# Minibinder design review: a papain-family peptidase from Poales

The target was a peptidase C1A papain C-terminal domain-containing protein from Poales.

Target sequence: MVPRKNESMLMVAVAQQPVVVYIDSSSSTFQFYSGDGIYDGPCGVKLDHVVTIVGYGESRGKKYWIAKNSWGKSWGDNGYIYLAKDVRKKSGICGLAIHGYYPII

Starting binder: LKLSYLEKIYEEIKESEVIDEVVFMAEDDGAVMTIYKENGEKIIIRAFDENNETVYELEYKGKVERVTKSEAIAIIKKLLQ

All structures were computed, and every verdict on whether binding rose, fell or held was a prediction rather than a measurement.

## 1. E21T/F24W

Both substitutions fell in the binder's first strand. E21 had touched target S59 and hydrogen-bonded to target Y64, while F24 had lain against target Y56 and paired with its backbone. The mutant showed a large predicted loss. It could not be placed reliably on the target, and the cost could not be divided between the shorter, uncharged threonine and the bulkier tryptophan.

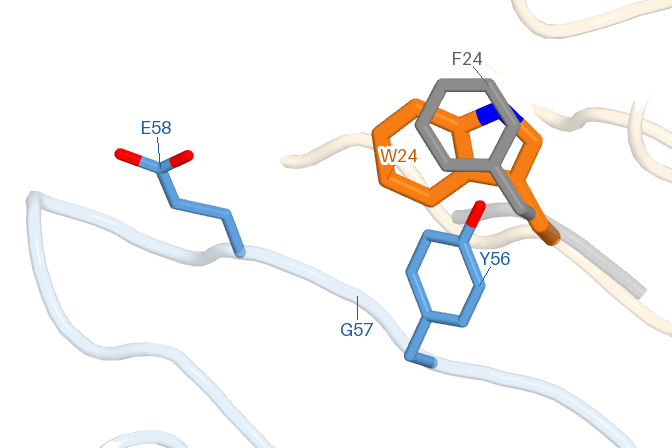
Binder F24W near target Y56, G57 and E58, with the old side chain gray, the new one orange and target residues blue. In every panel, a dashed line is a polar contact in that particular model; the text counts only contacts that most of the models share.

## 2. E7R/E21V

Binder E7, in the first helix, had rested against target Y56 and hydrogen-bonded to it, much as binder E21 had bonded to target Y64. Replacing both glutamates brought a large predicted loss, with no dependable binding geometry. Carboxylates are good acceptors for tyrosine hydroxyls, and neither arginine nor valine offers a side-chain acceptor, so either substitution could have been responsible.

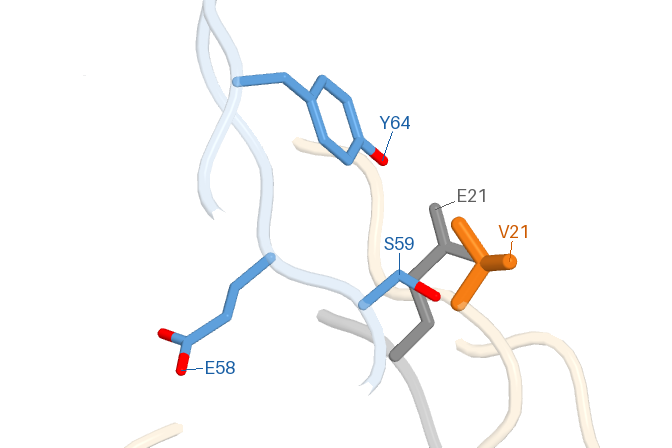
Binder E21V beside target E58, S59 and Y64.

## 3. S4A/E21L

S4, in the binder's first helix, had only grazed target A15, whereas binder E21 had engaged target S59 and Y64. The predicted loss was large, and the model settled on no trustworthy complex. Suspicion fell on position 21, which all the mutants so far had altered, though never alone.

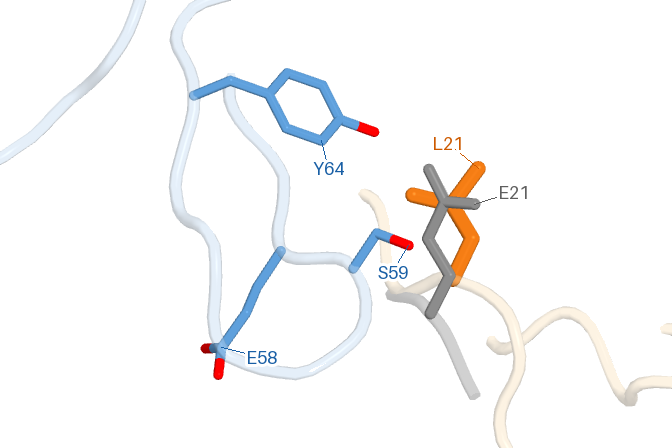
Binder E21L near target E58, S59 and Y64.

## 4. F24L

Binder F24 had met target Y56 through both side chain and backbone. With leucine there, predicted binding was essentially unchanged, and the parent sequence was kept. L24 preserved both interactions, suggesting that an aromatic ring was unnecessary. Elsewhere, binder L3 and M25 reached target V14 and Y80, respectively, while binder E7 and A26 eased away from target Y56 and P18.

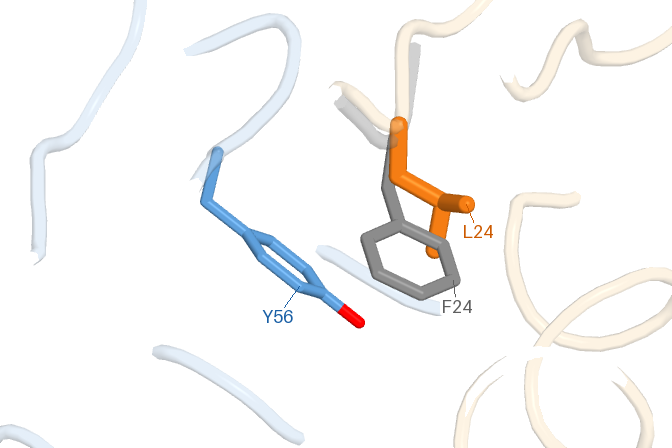
Binder F24L next to target Y56.

## 5. V23M

V23, in the binder's first strand, had made only glancing contact with target Y56, G57, Y64 and I66. Methionine produced a predicted gain, and the mutant became the parent sequence. M23 settled against target I66, a hydrophobic surface that its longer, flexible side chain probably reached more easily. The binder's first helix also engaged more fully, with K2 touching and hydrogen-bonding to target Q16 and L3 meeting target Y56.

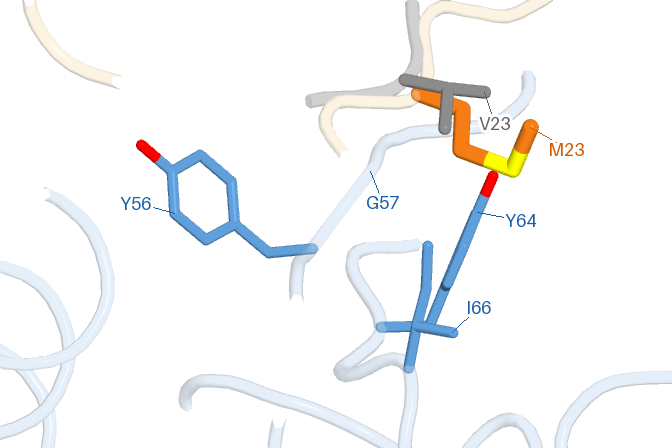
Binder V23M among target Y56, G57, Y64 and I66.

## 6. L3K

Binder L3, in the first helix, had nestled against target A15 and Y56 and formed a backbone hydrogen bond with A15. A large predicted loss followed. K3 touched target A15 and Q16 but gave up Y56 and the backbone bond. The hydrogen bonds from binder K2 to target Q16 and binder E7 to target Y56 also disappeared, and new contacts by binder Y10, F24 and A26 did not compensate. A charged side chain on this nonpolar patch had probably unseated the helix.

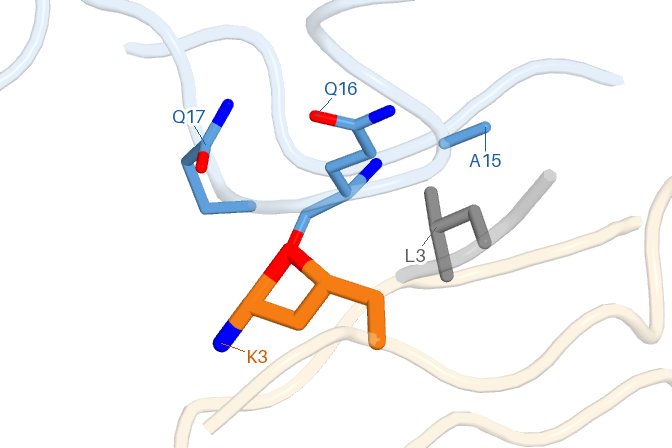
Binder L3K near target A15, Q16 and Q17, with the old binder laid onto the new pose.

## 7. A26H

A26, in the binder's first strand, had touched target P18 and paired with the backbone of target V54. This substitution gave a predicted gain and joined V23M in the parent sequence. H26 kept those interactions, extended its ring to target Q17 and V54, and hydrogen-bonded to the backbone of target V14, although binder M25 lost touch with target Y80. Histidine seemed to suit the site by both filling space and supplying a polar partner for the backbone.

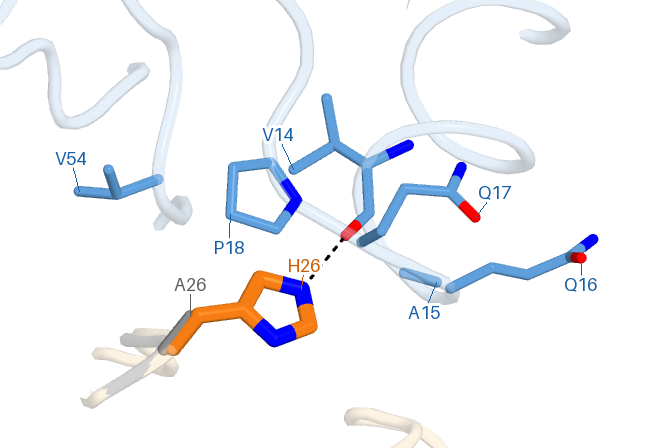
Binder A26H with target V14, A15, Q16, Q17, P18 and V54.

## 8. K2M/L3K/E7H/F24W

In the parent sequence, K2 had brushed target A15 and Q16, L3 had engaged target A15 and Y56, and E7 and F24 had both bonded to and lain against target Y56. The combination came out as a predicted loss. M2 found no lasting partner, and K3 only skimmed target A15 and Q16. H7 kept a hydrogen bond to target Y56 and added A15, while W24 spread over target V14, A15, G55 and Y56. L3K, already costly alone, was the likeliest culprit, but the individual effects remained unresolved.

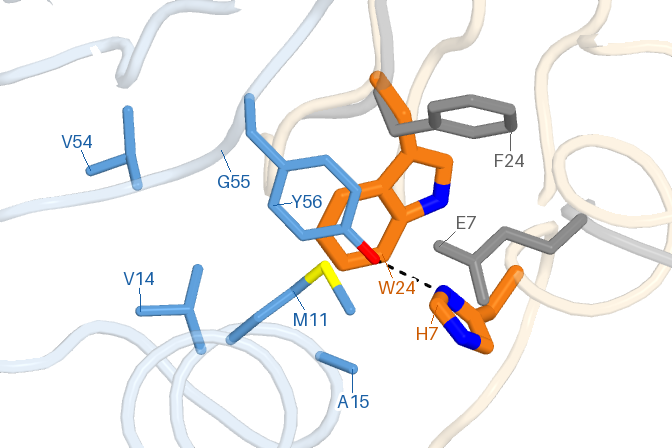
Binder F24W and E7H near target M11, V14, A15, V54, G55 and Y56.

## 9. E21K/V22S/F24M/M25L

Along the binder's first strand, E21 had bonded to target S59 and Y64, V22 and F24 had paired with target E58 and Y56, and M25 had covered target V54 and I66. There was no appreciable predicted change, and the parent sequence stayed.

The pose, however, shifted. K21 now paired with target E58, S22 touched target Y64, M24 covered target V54, I66 and Y80, and L25 met target P18 and the V54 backbone. Binder L3 and E7 left target Y56, while binder S4 bonded to target A15. The strand appeared to have slipped by one residue, so the result said little about these substitutions in the original alignment.

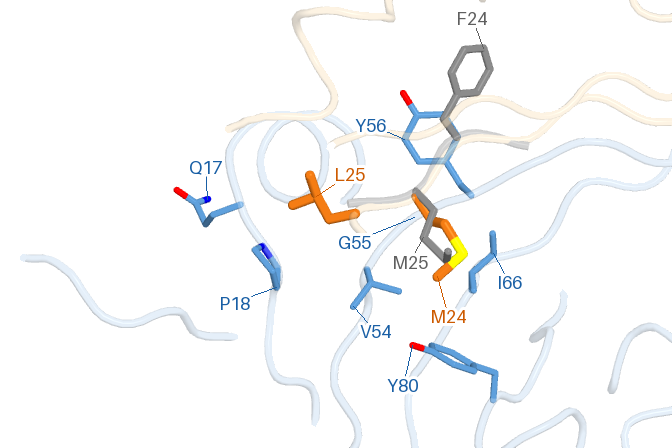
Binder F24M and M25L with target Q17, P18, V54, G55, Y56, I66 and Y80.

## 10. E21M

Binder E21 had lain against target S59 and Y64 and hydrogen-bonded to each. On its own, this substitution caused a large predicted loss. M21 still touched both residues but bonded to neither, and binder D20 fitted less closely against target R60. Since methionine preserved the contact, the missing polar interactions were the probable cause, which would also fit the earlier mutants carrying threonine, valine or leucine here.

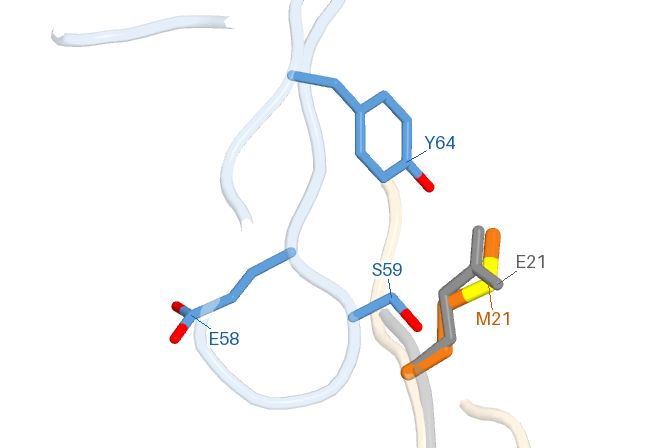
Binder E21M beside target E58, S59 and Y64.

## 11. E7G

Binder E7 had linked the first helix to target Y56 through close contact and a hydrogen bond. Glycine led to a large predicted loss and left the binder's placement uncertain. Removing the side chain eliminated the group that bonded to the tyrosine, but glycine also destabilizes helices, and either effect could have contributed.

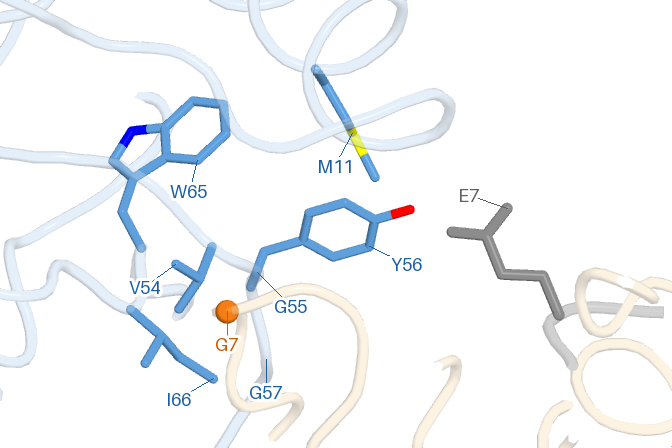
Binder E7G, laid onto the earlier design's pose, with target M11, V54, G55, Y56, G57, W65 and I66.

## 12. D20E

D20, in the binder's first strand, had held target R60 through a salt bridge, side-chain contact and a backbone hydrogen bond. Predicted binding held steady, and the substitution was not carried forward. E20 reproduced all these interactions, presumably because the flexible arginine, sitting in a loop, could accommodate an acid of either length.

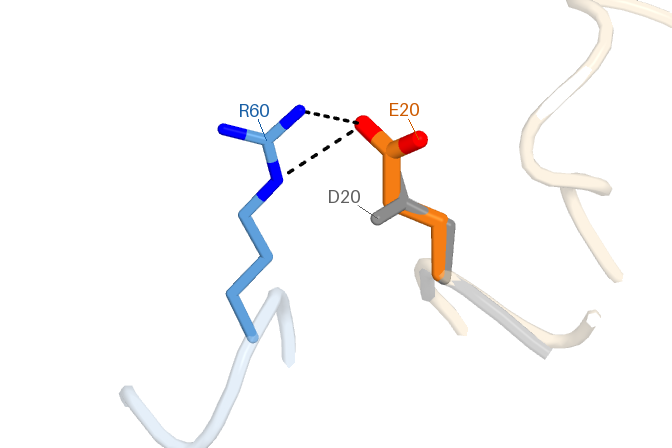
Binder D20E next to target R60.

## 13. E7D/D20E/M23V/H26F

Binder E7 had engaged target Y56, D20 had paired with target R60, M23 had rested against target Y64 and I66, and H26 had bonded to target V14 and V54 beside Q17 and P18. Together the substitutions produced a large predicted loss.

D7 kept its hydrogen bond but no longer lay against target Y56, E20 retained the salt bridge, and V23 made only faint contact. F26 filled the histidine's site and reached target Q16, but could not bond to the V14 backbone. D20E had been neutral alone and M23V reversed an earlier predicted gain, but the shares of E7D and H26F were unknown.

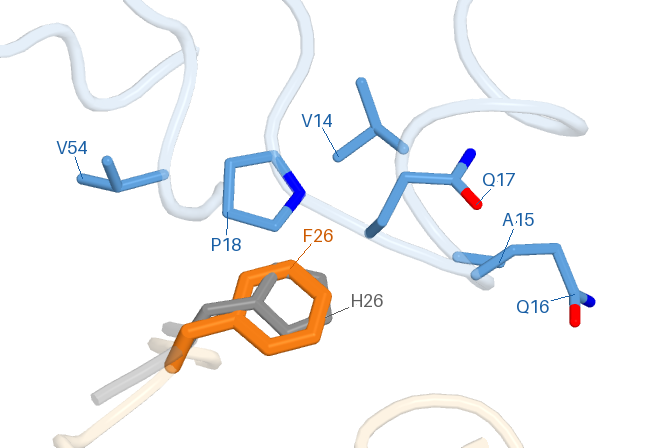
Binder H26F with target V14, A15, Q16, Q17, P18 and V54.

## 14. E21K

Binder E21, the hydrogen-bonding partner of target S59 and Y64, was this time changed to lysine alone. The result was a predicted loss. K21 touched only target S59 and formed neither bond, and binder D20 again loosened against target R60. The missing carboxylate was the likely reason, although the contacts did not explain why lysine cost less than methionine. Its tolerance in mutant 9 had come with a different pose.

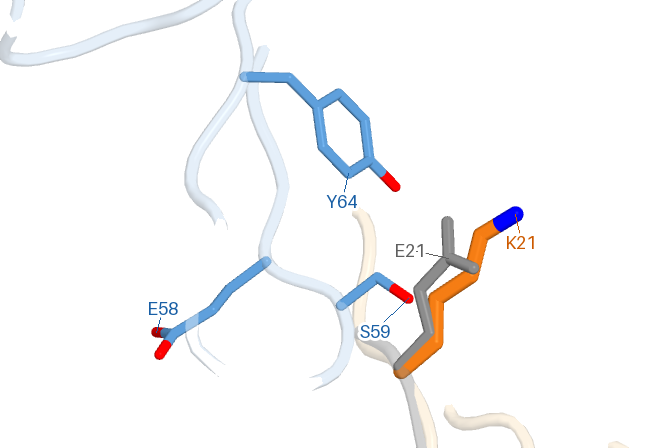
Binder E21K near target E58, S59 and Y64.

## 15. L1P/S4A/Y10R/I45V

Binder L1, at the N-terminus, and S4 had lightly touched target Q16 and A15, respectively. Y10 in the first helix and I45 in the third strand had made no sustained target contact. The mutant delivered a predicted gain, and all four substitutions entered the parent sequence.

P1 sat against target Q16, A4 grazed target A15 and Q16, and R10 and V45 had no steady partners. Binder L3 and E21 lost hydrogen bonds to target A15 and S59, and binder D20 loosened against target R60. Proline's rigidity or alanine's helix preference may have helped, but the contacts offered no clear explanation. The result did make S4A a less likely cause of mutant 3's predicted loss.

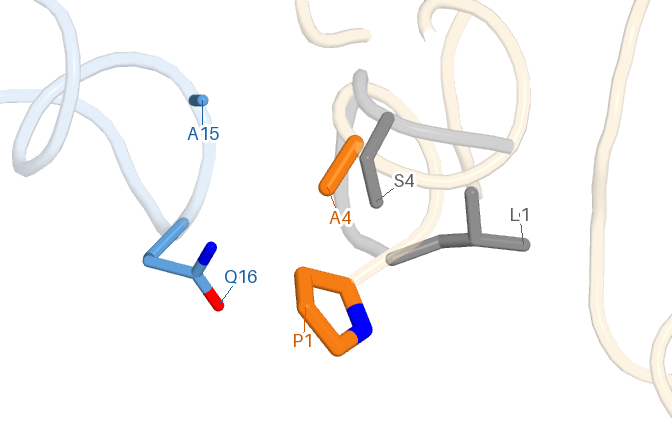
Binder L1P and S4A beside target A15 and Q16.

## 16. E11Q/F24V

E11, in the binder's first helix, had lacked a regular target partner, while binder F24 had lain against target Y56 and paired with its backbone. A predicted gain made this mutant the parent sequence. Q11 stayed clear of the target, V24 kept both interactions with target Y56, and binder D20 closed up against target R60 again. Valine's preference for strands may have steadied the pairing, though the removal of a negative charge at position 11 could also have mattered.

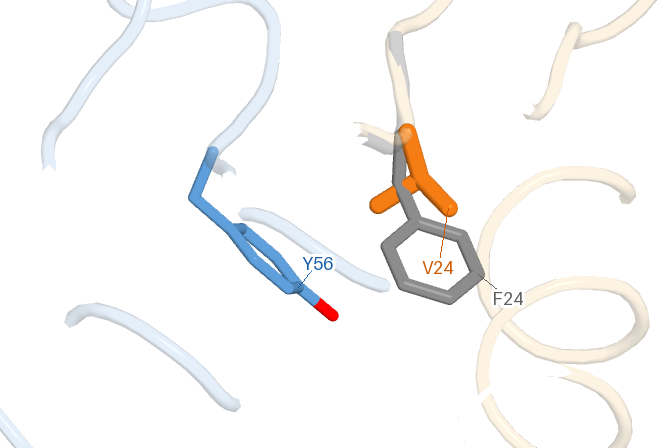
Binder F24V next to target Y56.

## 17. R10L

Binder R10, in the first helix, had by now come into marginal contact with target M11 and Y56. Leucine brought a predicted loss, so arginine stayed. L10 made no persistent target contact, although binder E21 regained its hydrogen bond to target S59. The contacts explained little, but a long polar side chain may have suited this peripheral position better.

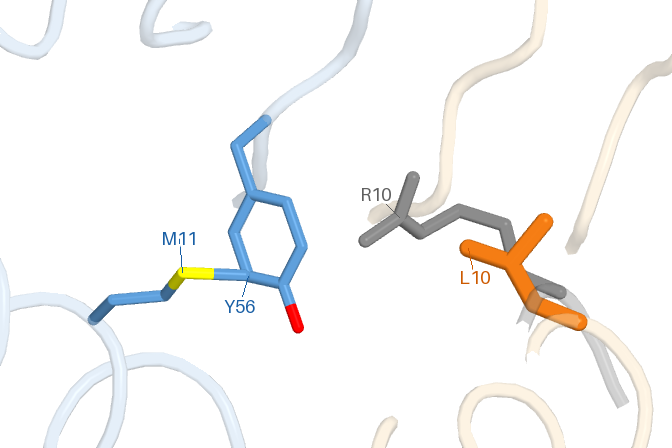
Binder R10L near target M11 and Y56.

## The final design and what the target favored

Mutant 16 was the best overall. It carried L1P/S4A/Y10R/E11Q/V23M/F24V/A26H/I45V and showed a large predicted gain over the start, with a confidently modelled interface.

Final binder: PKLAYLEKIRQEIKESEVIDEVMVMHEDDGAVMTIYKENGEKIIVRAFDENNETVYELEYKGKVERVTKSEAIAIIKKLLQ

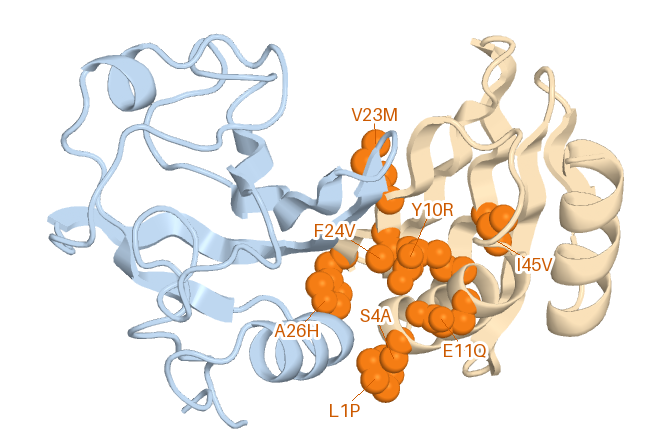
The final complex, with the target pale blue, the binder pale orange and side chains that differ from the start as orange spheres.

The predictions favored a binder strand paired with the target's backbone, joining binder positions 20, 22, 24 and 26 to target R60, E58, Y56 and V54, respectively. Along it they favored either acid at 20, glutamate at 21 for target Y64, methionine at 23 for target I66, and histidine at 26 to reach the target V14 backbone. Binder M25 covered target V54, I66 and Y80, while position 24 accepted valine or leucine in place of an aromatic ring.

In the binder's first helix, the predictions favored leucine at 3 against target A15 and Y56, glutamate at 7 bonded to that same tyrosine, and arginine over leucine at 10. The clearest things to avoid were lysine at 3, glycine at 7 and, in this strand alignment, removal of the carboxylate at 21. Tryptophan at 24 and phenylalanine at 26 appeared only in combinations with predicted losses and were never judged alone.